Researcher: A tryptophan sits among acidic side chains on a helix near the end of our target, the Act minimal PKS acyl carrier protein from Actinomycetes. The binder is a nanobody, numbered sequentially rather than by an antibody scheme.

Target: MLNSDDLRKAMIASAGEDESVVLDGEFEKTEFADLGFDSLALMETSSQLKREHGIVIPDETLWDFTTPEELLRWVNDNTAP

Starting binder: QVQLQESGGGLVQAGESLRLSCAASGGTFSIRRMGWFRQAPGKEREFVASISVRLGYTYAMDFVKGRFTISRDNSKNTLYLQMNSLKPEDTAVYYCAARLITEPPLPHWEFDYWGQGTQVTVSS

Predicted starting complex, target first:
Amino acid sequence: MLNSDDLRKAMIASAGEDESVVLDGEFEKTEFADLGFDSLALMETSSQLKREHGIVIPDETLWDFTTPEELLRWVNDNTAP
Amino acid sequence: QVQLQESGGGLVQAGESLRLSCAASGGTFSIRRMGWFRQAPGKEREFVASISVRLGYTYAMDFVKGRFTISRDNSKNTLYLQMNSLKPEDTAVYYCAARLITEPPLPHWEFDYWGQGTQVTVSS
Repeated sequence: MLNSDDLRKAMIASAGEDESVVLDGEFEKTEFADLGFDSLALMETSSQLKREHGIVIPDETLWDFTTPEELLRWVNDNTAP
Repeated sequence: QVQLQESGGGLVQAGESLRLSCAASGGTFSIRRMGWFRQAPGKEREFVASISVRLGYTYAMDFVKGRFTISRDNSKNTLYLQMNSLKPEDTAVYYCAARLITEPPLPHWEFDYWGQGTQVTVSS
């Protein structure tokens, strides 16, 4: 399944080399909007998860997430290894 | 046009419970998230909790976690807020809100449609 560290890595990769993006502590409870993640960054995160973990998230579901925690929960509820 | 109607408010004693309802009608297929806000006299309206319409995932402020539970009945397009262990500081007008489909994520406080509000008064 996917854990917080796996998701953190995908989100960091999606933010590129922007070192101001800090995803430590309780990052999964912080809203994507507050983390500076727009639709493009979320789509890149989804692409990273597909490449690294084989996880597919429909775009319309991706837009329903408020926080990384919701994304993580959906992945673990809707994808079997 | 989305229309929201709250009900279930009233006067209760501290420590008691109350369940608020919000019926949604008109154009509801576009709603992605519903939520509850509250506004005490002389204060700014504040976010309480929200729920994803399609996924049922909830997001709530720390000051109500463990006491308030948000839920939704998809078959009735009705949003609920179960409020347990009520305190006098929970006294406020409670508003139902709906957020429509959007591509970029929005902050927890940004909603498109609002109900008229229902008064909750908690006496000590």

How do they meet?

Modeller: All structures and outcomes here are computed; none of these binders has been made or assayed. That tryptophan, target Trp74, lies against Leu55 and Tyr57 of the binder's CDR2 loop. Binder Arg33, in CDR1, pairs with target Glu70, and Arg54, in CDR2, with target Asp64. In CDR3, Pro105 rests on target Phe32 and Leu42, while His108 hydrogen-bonds to target Glu31. This design is the baseline until a variant beats it.

Researcher: Does the binder mutation Arg33Asp raise predicted binding?

Modeller: It doesn't; it lowers it. Arg33 makes a hydrogen bond to target Thr66 and a salt bridge to Glu70. The variant has no reliable placement, but aspartate probably replaces that attraction with repulsion.

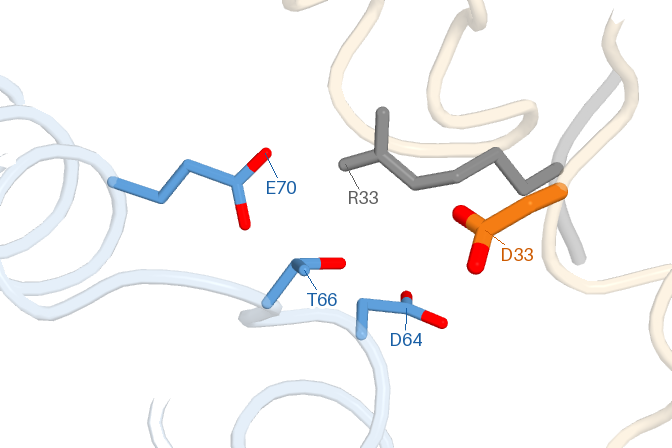
Arg33Asp, with the old side chain gray, the new one orange, and target Asp64, Thr66 and Glu70 blue. The close-ups each come from a single predicted structure, whose polar contacts are dashed; a bond that most other predictions lack is treated as absent in the text.

Researcher: Is Arg54Tyr favourable or unfavourable for binding?

Modeller: Neither; it is predicted to be neutral, so the baseline stays. The salt bridge to target Asp64 goes, and tyrosine finds no lasting partner. New contacts may compensate: binder Pro104 meets target Trp63, and Pro105 meets target Phe37.

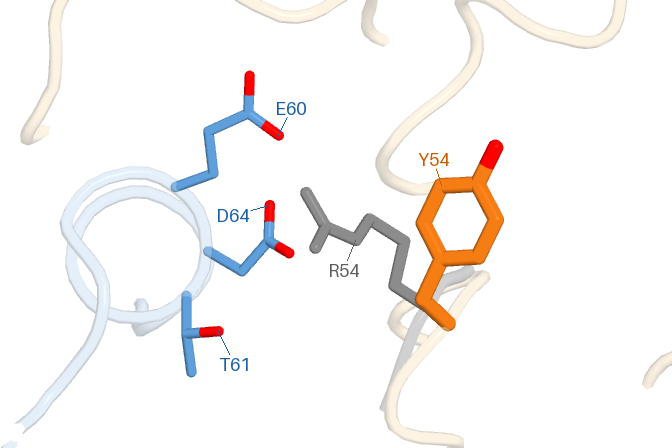
Arg54Tyr beside target Glu60, Thr61 and Asp64.

Researcher: Is a variant with Leu55Phe, Tyr57Leu and Pro105Phe predicted to be the better binder?

Modeller: No, predicted worse, with no dependable pose. Leucine cannot make Tyr57's hydrogen bonds to target Asp77 and the Trp74 backbone. That may contribute, but both phenylalanines also add bulk at existing contacts, and the effects cannot be separated.

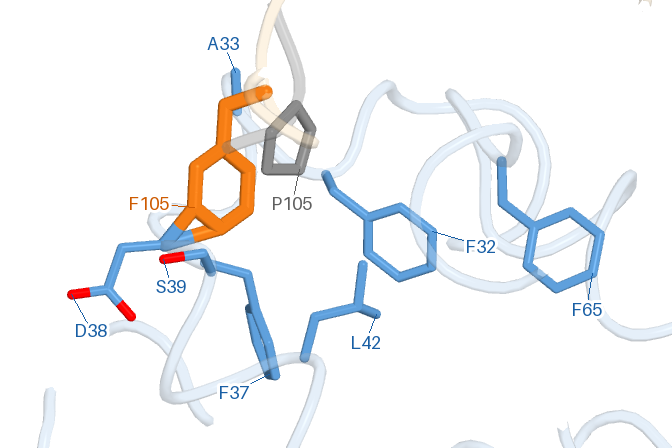
Pro105Phe near target Phe32, Phe37 and Leu42.

Researcher: How would you categorise Arg32Trp, Arg54Glu and Tyr57Asn together?

Modeller: Affinity-reducing, by prediction, and the docking is uncertain. Arg32, in CDR1, only brushes target Glu60 and Asp64. Still, removing two positive charges and adding a negative one probably suits this acidic patch poorly, and asparagine lacks the ring that Tyr57 lays against target Arg73 and Trp74.

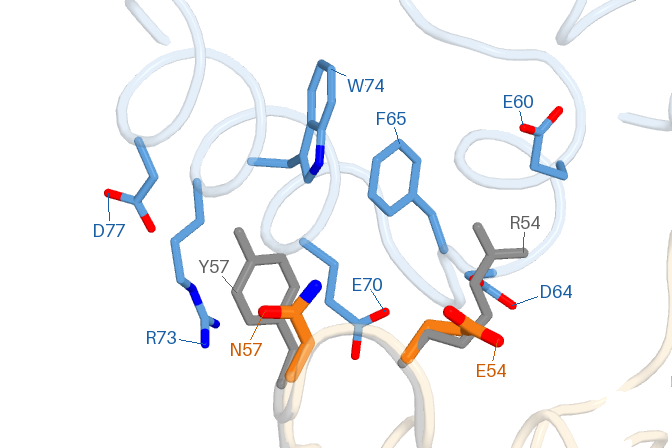
Tyr57Asn and Arg54Glu overlaid on the earlier pose, near target Asp64, Arg73, Trp74 and Asp77.

Researcher: If Leu55Phe and Pro104Thr went in, would the complex be more or less stable?

Modeller: More stable, as modelled, and this becomes the baseline. Phe55 keeps leucine's contacts with target Phe65 and Trp74 and adds Thr61 and Asp64, suggesting that the larger ring fills the space better. Thr104, in CDR3, only grazes the target, as proline does. Binder Arg33 also gains a hydrogen bond to the target's Asp64 backbone, and Pro105 reaches target Trp63. Neither mutation can take the credit alone.

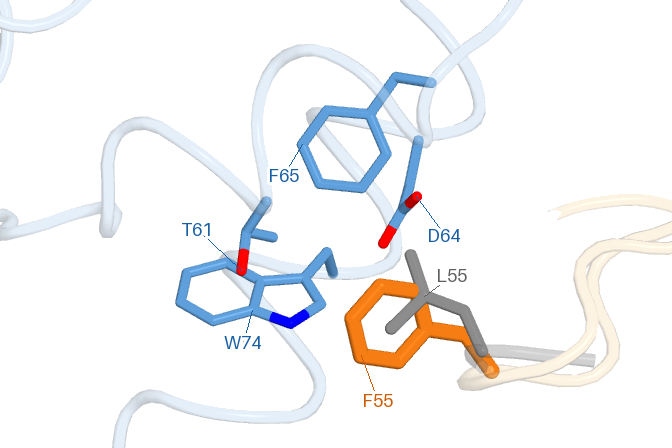
Leu55Phe among target Thr61, Asp64, Phe65 and Trp74.

Researcher: With Phe55His, Tyr57Phe and Thr102Leu, does it bind less or more avidly than the baseline?

Modeller: Far less avidly, the prediction says, with no trustworthy pose. Histidine brings polarity to an aromatic patch, and phenylalanine lacks Tyr57's hydrogen-bonding hydroxyl. Both seem likelier causes than replacing Thr102, a CDR3 residue that merely skims target Trp63.

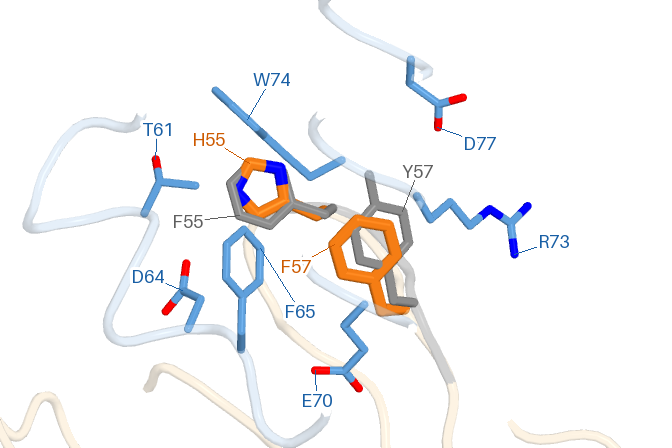
Tyr57Phe and Phe55His near target Phe65, Trp74 and Asp77.

Researcher: Do Tyr57Leu, Pro105Glu and His108Tyr raise binding?

Modeller: They don't; predicted binding drops steeply, and the binder's position is unresolved. The round alters three contact points: Tyr57 at target Trp74 and Asp77, His108 at target Glu31, and Pro105. Glutamate there would plausibly be uncomfortable between the target's hydrophobic Phe32 and Leu42 and its acidic Asp38.

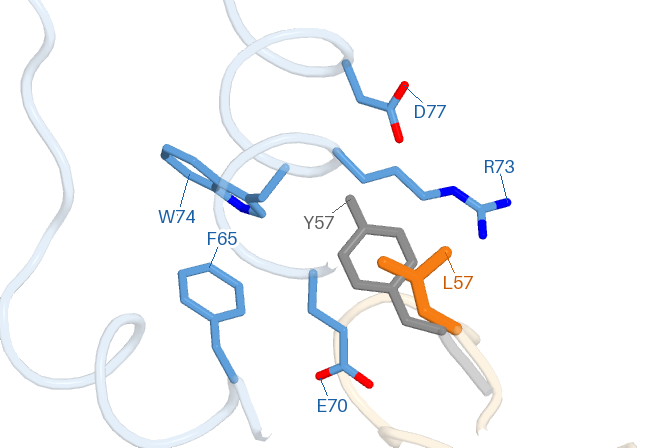
Tyr57Leu overlaid on the earlier pose, with target Arg73, Trp74 and Asp77.

Researcher: Is His108Arg alone favourable or unfavourable?

Modeller: Neither; it looks neutral in the prediction and is not kept. Arginine retains the backbone hydrogen bond and packing with target Glu31, and trades histidine's side-chain bond for salt bridges to target Glu31 and Asp34. Meanwhile, binder Pro105 loses target Leu42. Charge pairs must compete with water, which may limit their benefit.

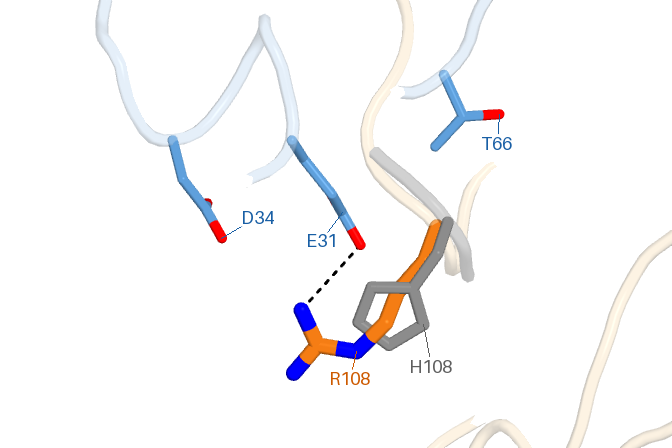
His108Arg beside target Glu31, Asp34 and Thr66.

Researcher: Is the Ser52Ile, Pro105Ile and His108Arg variant predicted to be the better binder?

Modeller: Yes, predicted better, and all three enter the baseline. In CDR2, Ser52 has no steady partner, whereas Ile52 lies against target Asp64 and Glu70. Ile105 keeps proline's contacts and adds a backbone hydrogen bond to target Ser39, possibly because it has the amide hydrogen that proline lacks. Binder Thr104 now bonds to that serine too, and Arg108 pairs with target Glu31, although binder Tyr57, Tyr59 and Pro107 shed some packing. Since His108Arg alone looks neutral, the isoleucines probably matter, singly or in combination.

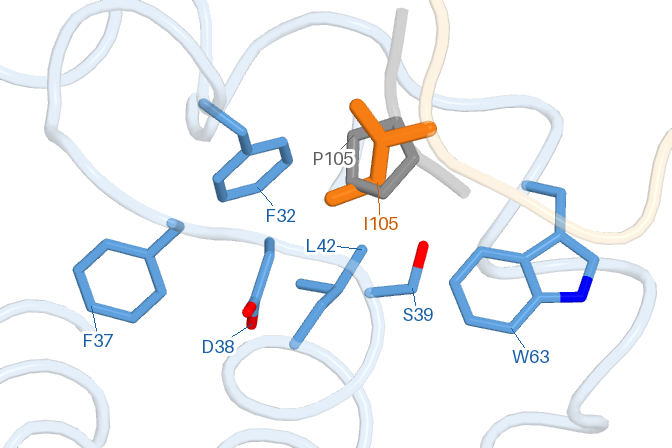
Pro105Ile among target Phe32, Ser39, Leu42 and Trp63.

Researcher: Categorise Arg54Asn, Ile105Gln and Arg108Tyr by their effect on affinity.

Modeller: Strongly affinity-reducing, as computed, with no credible docking. Neutral replacements cannot form the arginines' salt bridges to target Asp64 and Glu31, and glutamine offers a polar amide where Ile105 meets target Phe32, Leu42 and Trp63. Any of these could contribute.

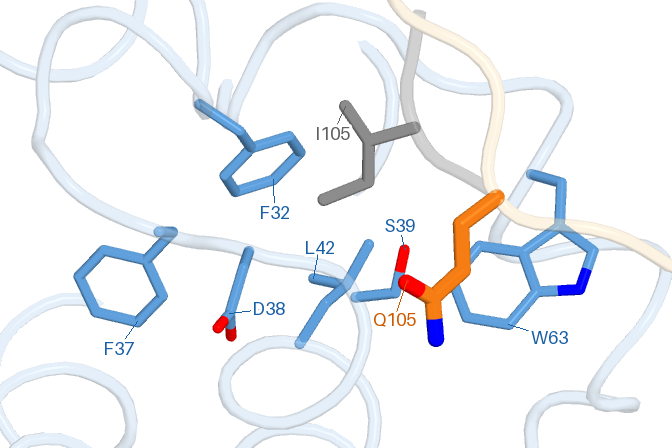
Ile105Gln overlaid on the earlier pose, near target Phe32, Leu42 and Trp63.

Researcher: Would Glu110Arg make the complex more or less stable?

Modeller: About equally stable in the model, so Glu110 stays. Neither side chain at this CDR3 position holds on to the target, and the only new encounter brings binder Lys65 near the like-charged target Lys29. Extra positive charge apparently does little without a partner.

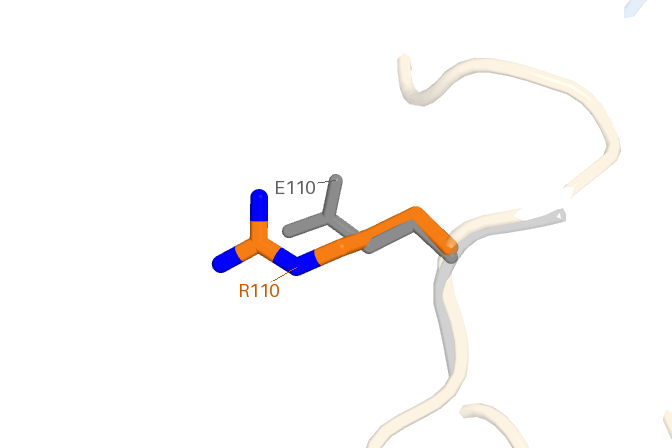
Glu110Arg, with no target residue close enough to draw.

Researcher: Does the Tyr57Ile and Leu106Gln variant bind less or more avidly?

Modeller: Less avidly, by prediction. Ile57 still touches target Arg73 and Trp74 and adds Glu70, but the hydrogen bonds to Asp77 and the Trp74 backbone disappear. Position 106, in CDR3, only brushes target Thr66 either way. Despite gains elsewhere, binder Phe55 loses target Phe65, and Thr104 its bond to target Ser39. The missing tyrosine is the likelier cause.

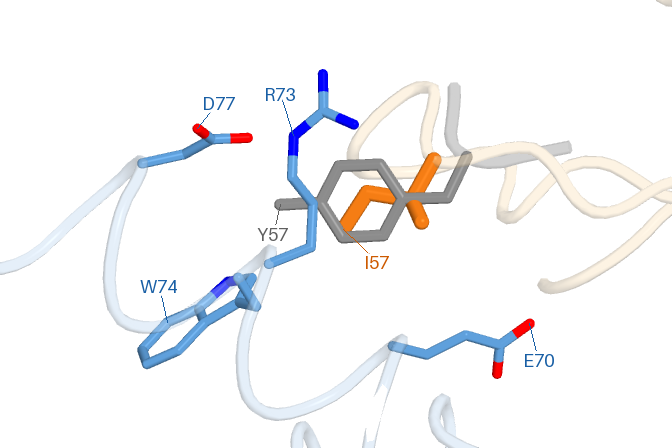
Tyr57Ile beside target Glu70, Arg73, Trp74 and Asp77.

Researcher: Does Trp109Thr raise predicted binding?

Modeller: It does, and it joins the baseline. Neither tryptophan nor threonine at this CDR3 position makes a lasting target contact, so the contacts don't explain the gain.

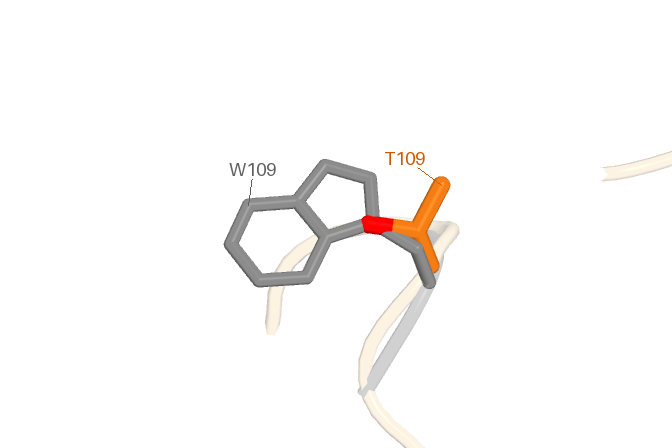
Trp109Thr, with no target residue close enough to draw.

Researcher: Are Thr58Pro and Ile105Trp together favourable or unfavourable?

Modeller: Unfavourable, as modelled. Trp105 keeps the bond to target Ser39, spreads onto Glu31 and Ala33, and hydrogen-bonds to the Phe65 backbone, but it leaves target Asp38, and binder Phe55 loses target Asp64. Position 58 stays at the fringe. The bulky ring may shift the fit, or proline may strain CDR2; new contacts need not mean a better design.

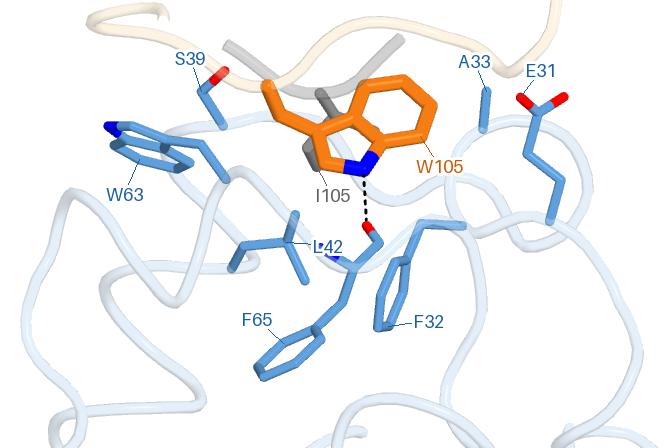
Ile105Trp among target Phe32, Ser39, Trp63 and Phe65.

Researcher: Is the Thr104Pro and Arg108His variant predicted to be the better binder?

Modeller: No, predicted far worse. Pro104 touches target Ser39 and Trp63, but both binder positions 104 and 105 lose their hydrogen bonds to that serine. His108 has a side-chain hydrogen bond to target Glu31 in place of arginine's salt bridge and backbone bond. CDR3 seems to loosen in both places.

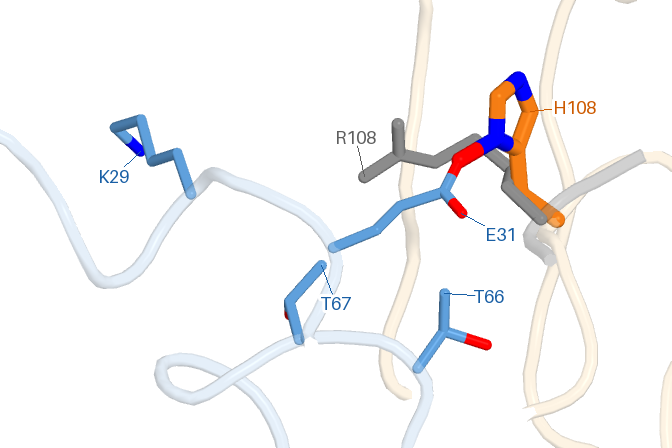
Arg108His near target Lys29, Glu31, Thr66 and Thr67.

Researcher: Which affinity category fits Phe55Tyr, Thr104Pro and Ile105Pro?

Modeller: Affinity-reducing, by a large predicted margin. The prolines still pack against the target but forfeit the bonds to its Ser39. Tyr55 adds hydrogen bonds to target Thr61 and Trp74, while binder Arg54 loses its links to target Thr61 and Asp64. The tyrosine's own effect remains unclear.

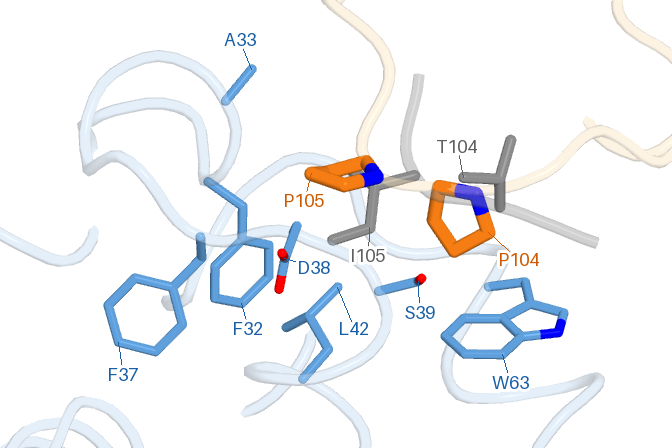
Ile105Pro and Thr104Pro near target Phe32, Ser39, Leu42 and Trp63.

Researcher: With Thr104Asn and Arg108His, would the complex be more or less stable?

Modeller: Less stable, in the prediction. Asn104 keeps a hydrogen bond to target Ser39, and His108 bonds to target Glu31 without the salt bridge. The drop is smaller than when Thr104Pro accompanies the same histidine, which suggests that position 104 benefits from a residue able to bond to the serine.

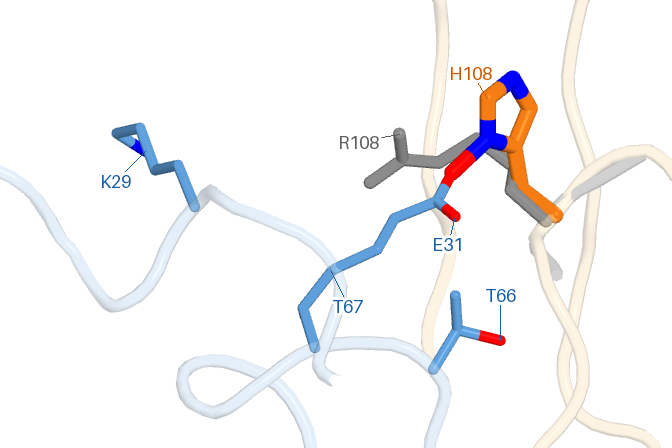
Arg108His beside target Lys29, Glu31, Thr66 and Thr67.

Researcher: Does the Phe55Ala and Arg99Ile variant bind less or more avidly than the baseline?

Modeller: It is expected to bind far less avidly, and no reliable pose emerges. Alanine removes the ring that rests against target Thr61, Asp64, Phe65 and Trp74. Arg99, in CDR3, hardly reaches target Thr66, so the ring is the likelier loss, though the arginine could support the loop.

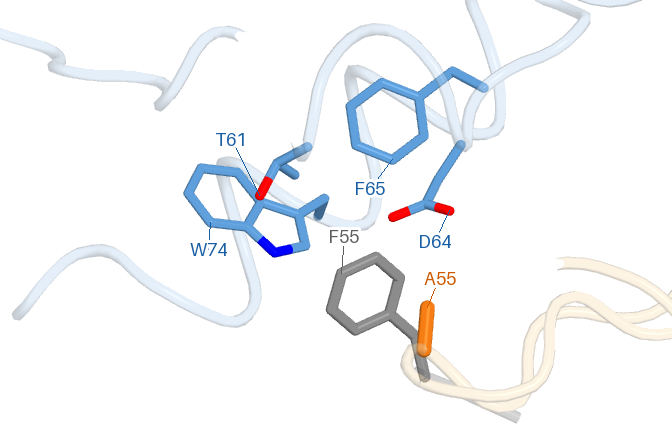
Phe55Ala overlaid on the earlier pose, among target Thr61, Asp64, Phe65 and Trp74.

Researcher: Which design comes out best overall?

Modeller: The one carrying Ser52Ile, Leu55Phe, Pro104Thr, Pro105Ile, His108Arg and Trp109Thr. It is predicted to bind far better than the start, with a confidently modelled interface.

Final binder: QVQLQESGGGLVQAGESLRLSCAASGGTFSIRRMGWFRQAPGKEREFVASIIVRFGYTYAMDFVKGRFTISRDNSKNTLYLQMNSLKPEDTAVYYCAARLITETILPRTEFDYWGQGTQVTVSS

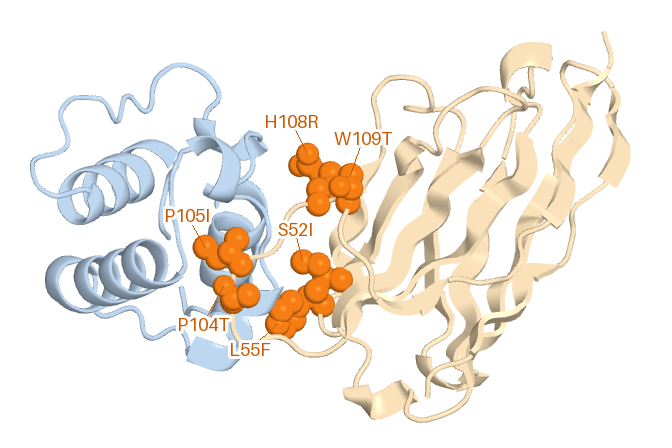
The final complex, with the target pale blue, the binder pale orange and the changed side chains as orange spheres.

Researcher: What does this target want from a binder?

Modeller: The predictions favour two packed patches bordered by arginines. In CDR2, they favour phenylalanine at 55 against target Phe65 and Trp74, and tyrosine at 57, with its ring for packing and its hydroxyl for bonding to target Asp77. Ile52 adds packing nearby. In CDR3, they favour a medium-sized hydrophobic residue, isoleucine, at 105 against target Phe32, Leu42 and Trp63, with its backbone and Thr104 both bonding to target Ser39.

Around these, binder Arg32, Arg33, Arg54 and Arg108 meet target Glu60, Glu70, Asp64 and Glu31 respectively, although single swaps at 54 and 108 look neutral. Threonine is preferred to tryptophan at 109, for no visible reason.

The predictions disfavour aspartate at 33, and variants that replace Tyr57, put a small or polar residue at 55, restore proline at 104, or make 105 polar or very bulky. Apart from the aspartate, those warnings come from combined mutations, so they are less certain for any one position.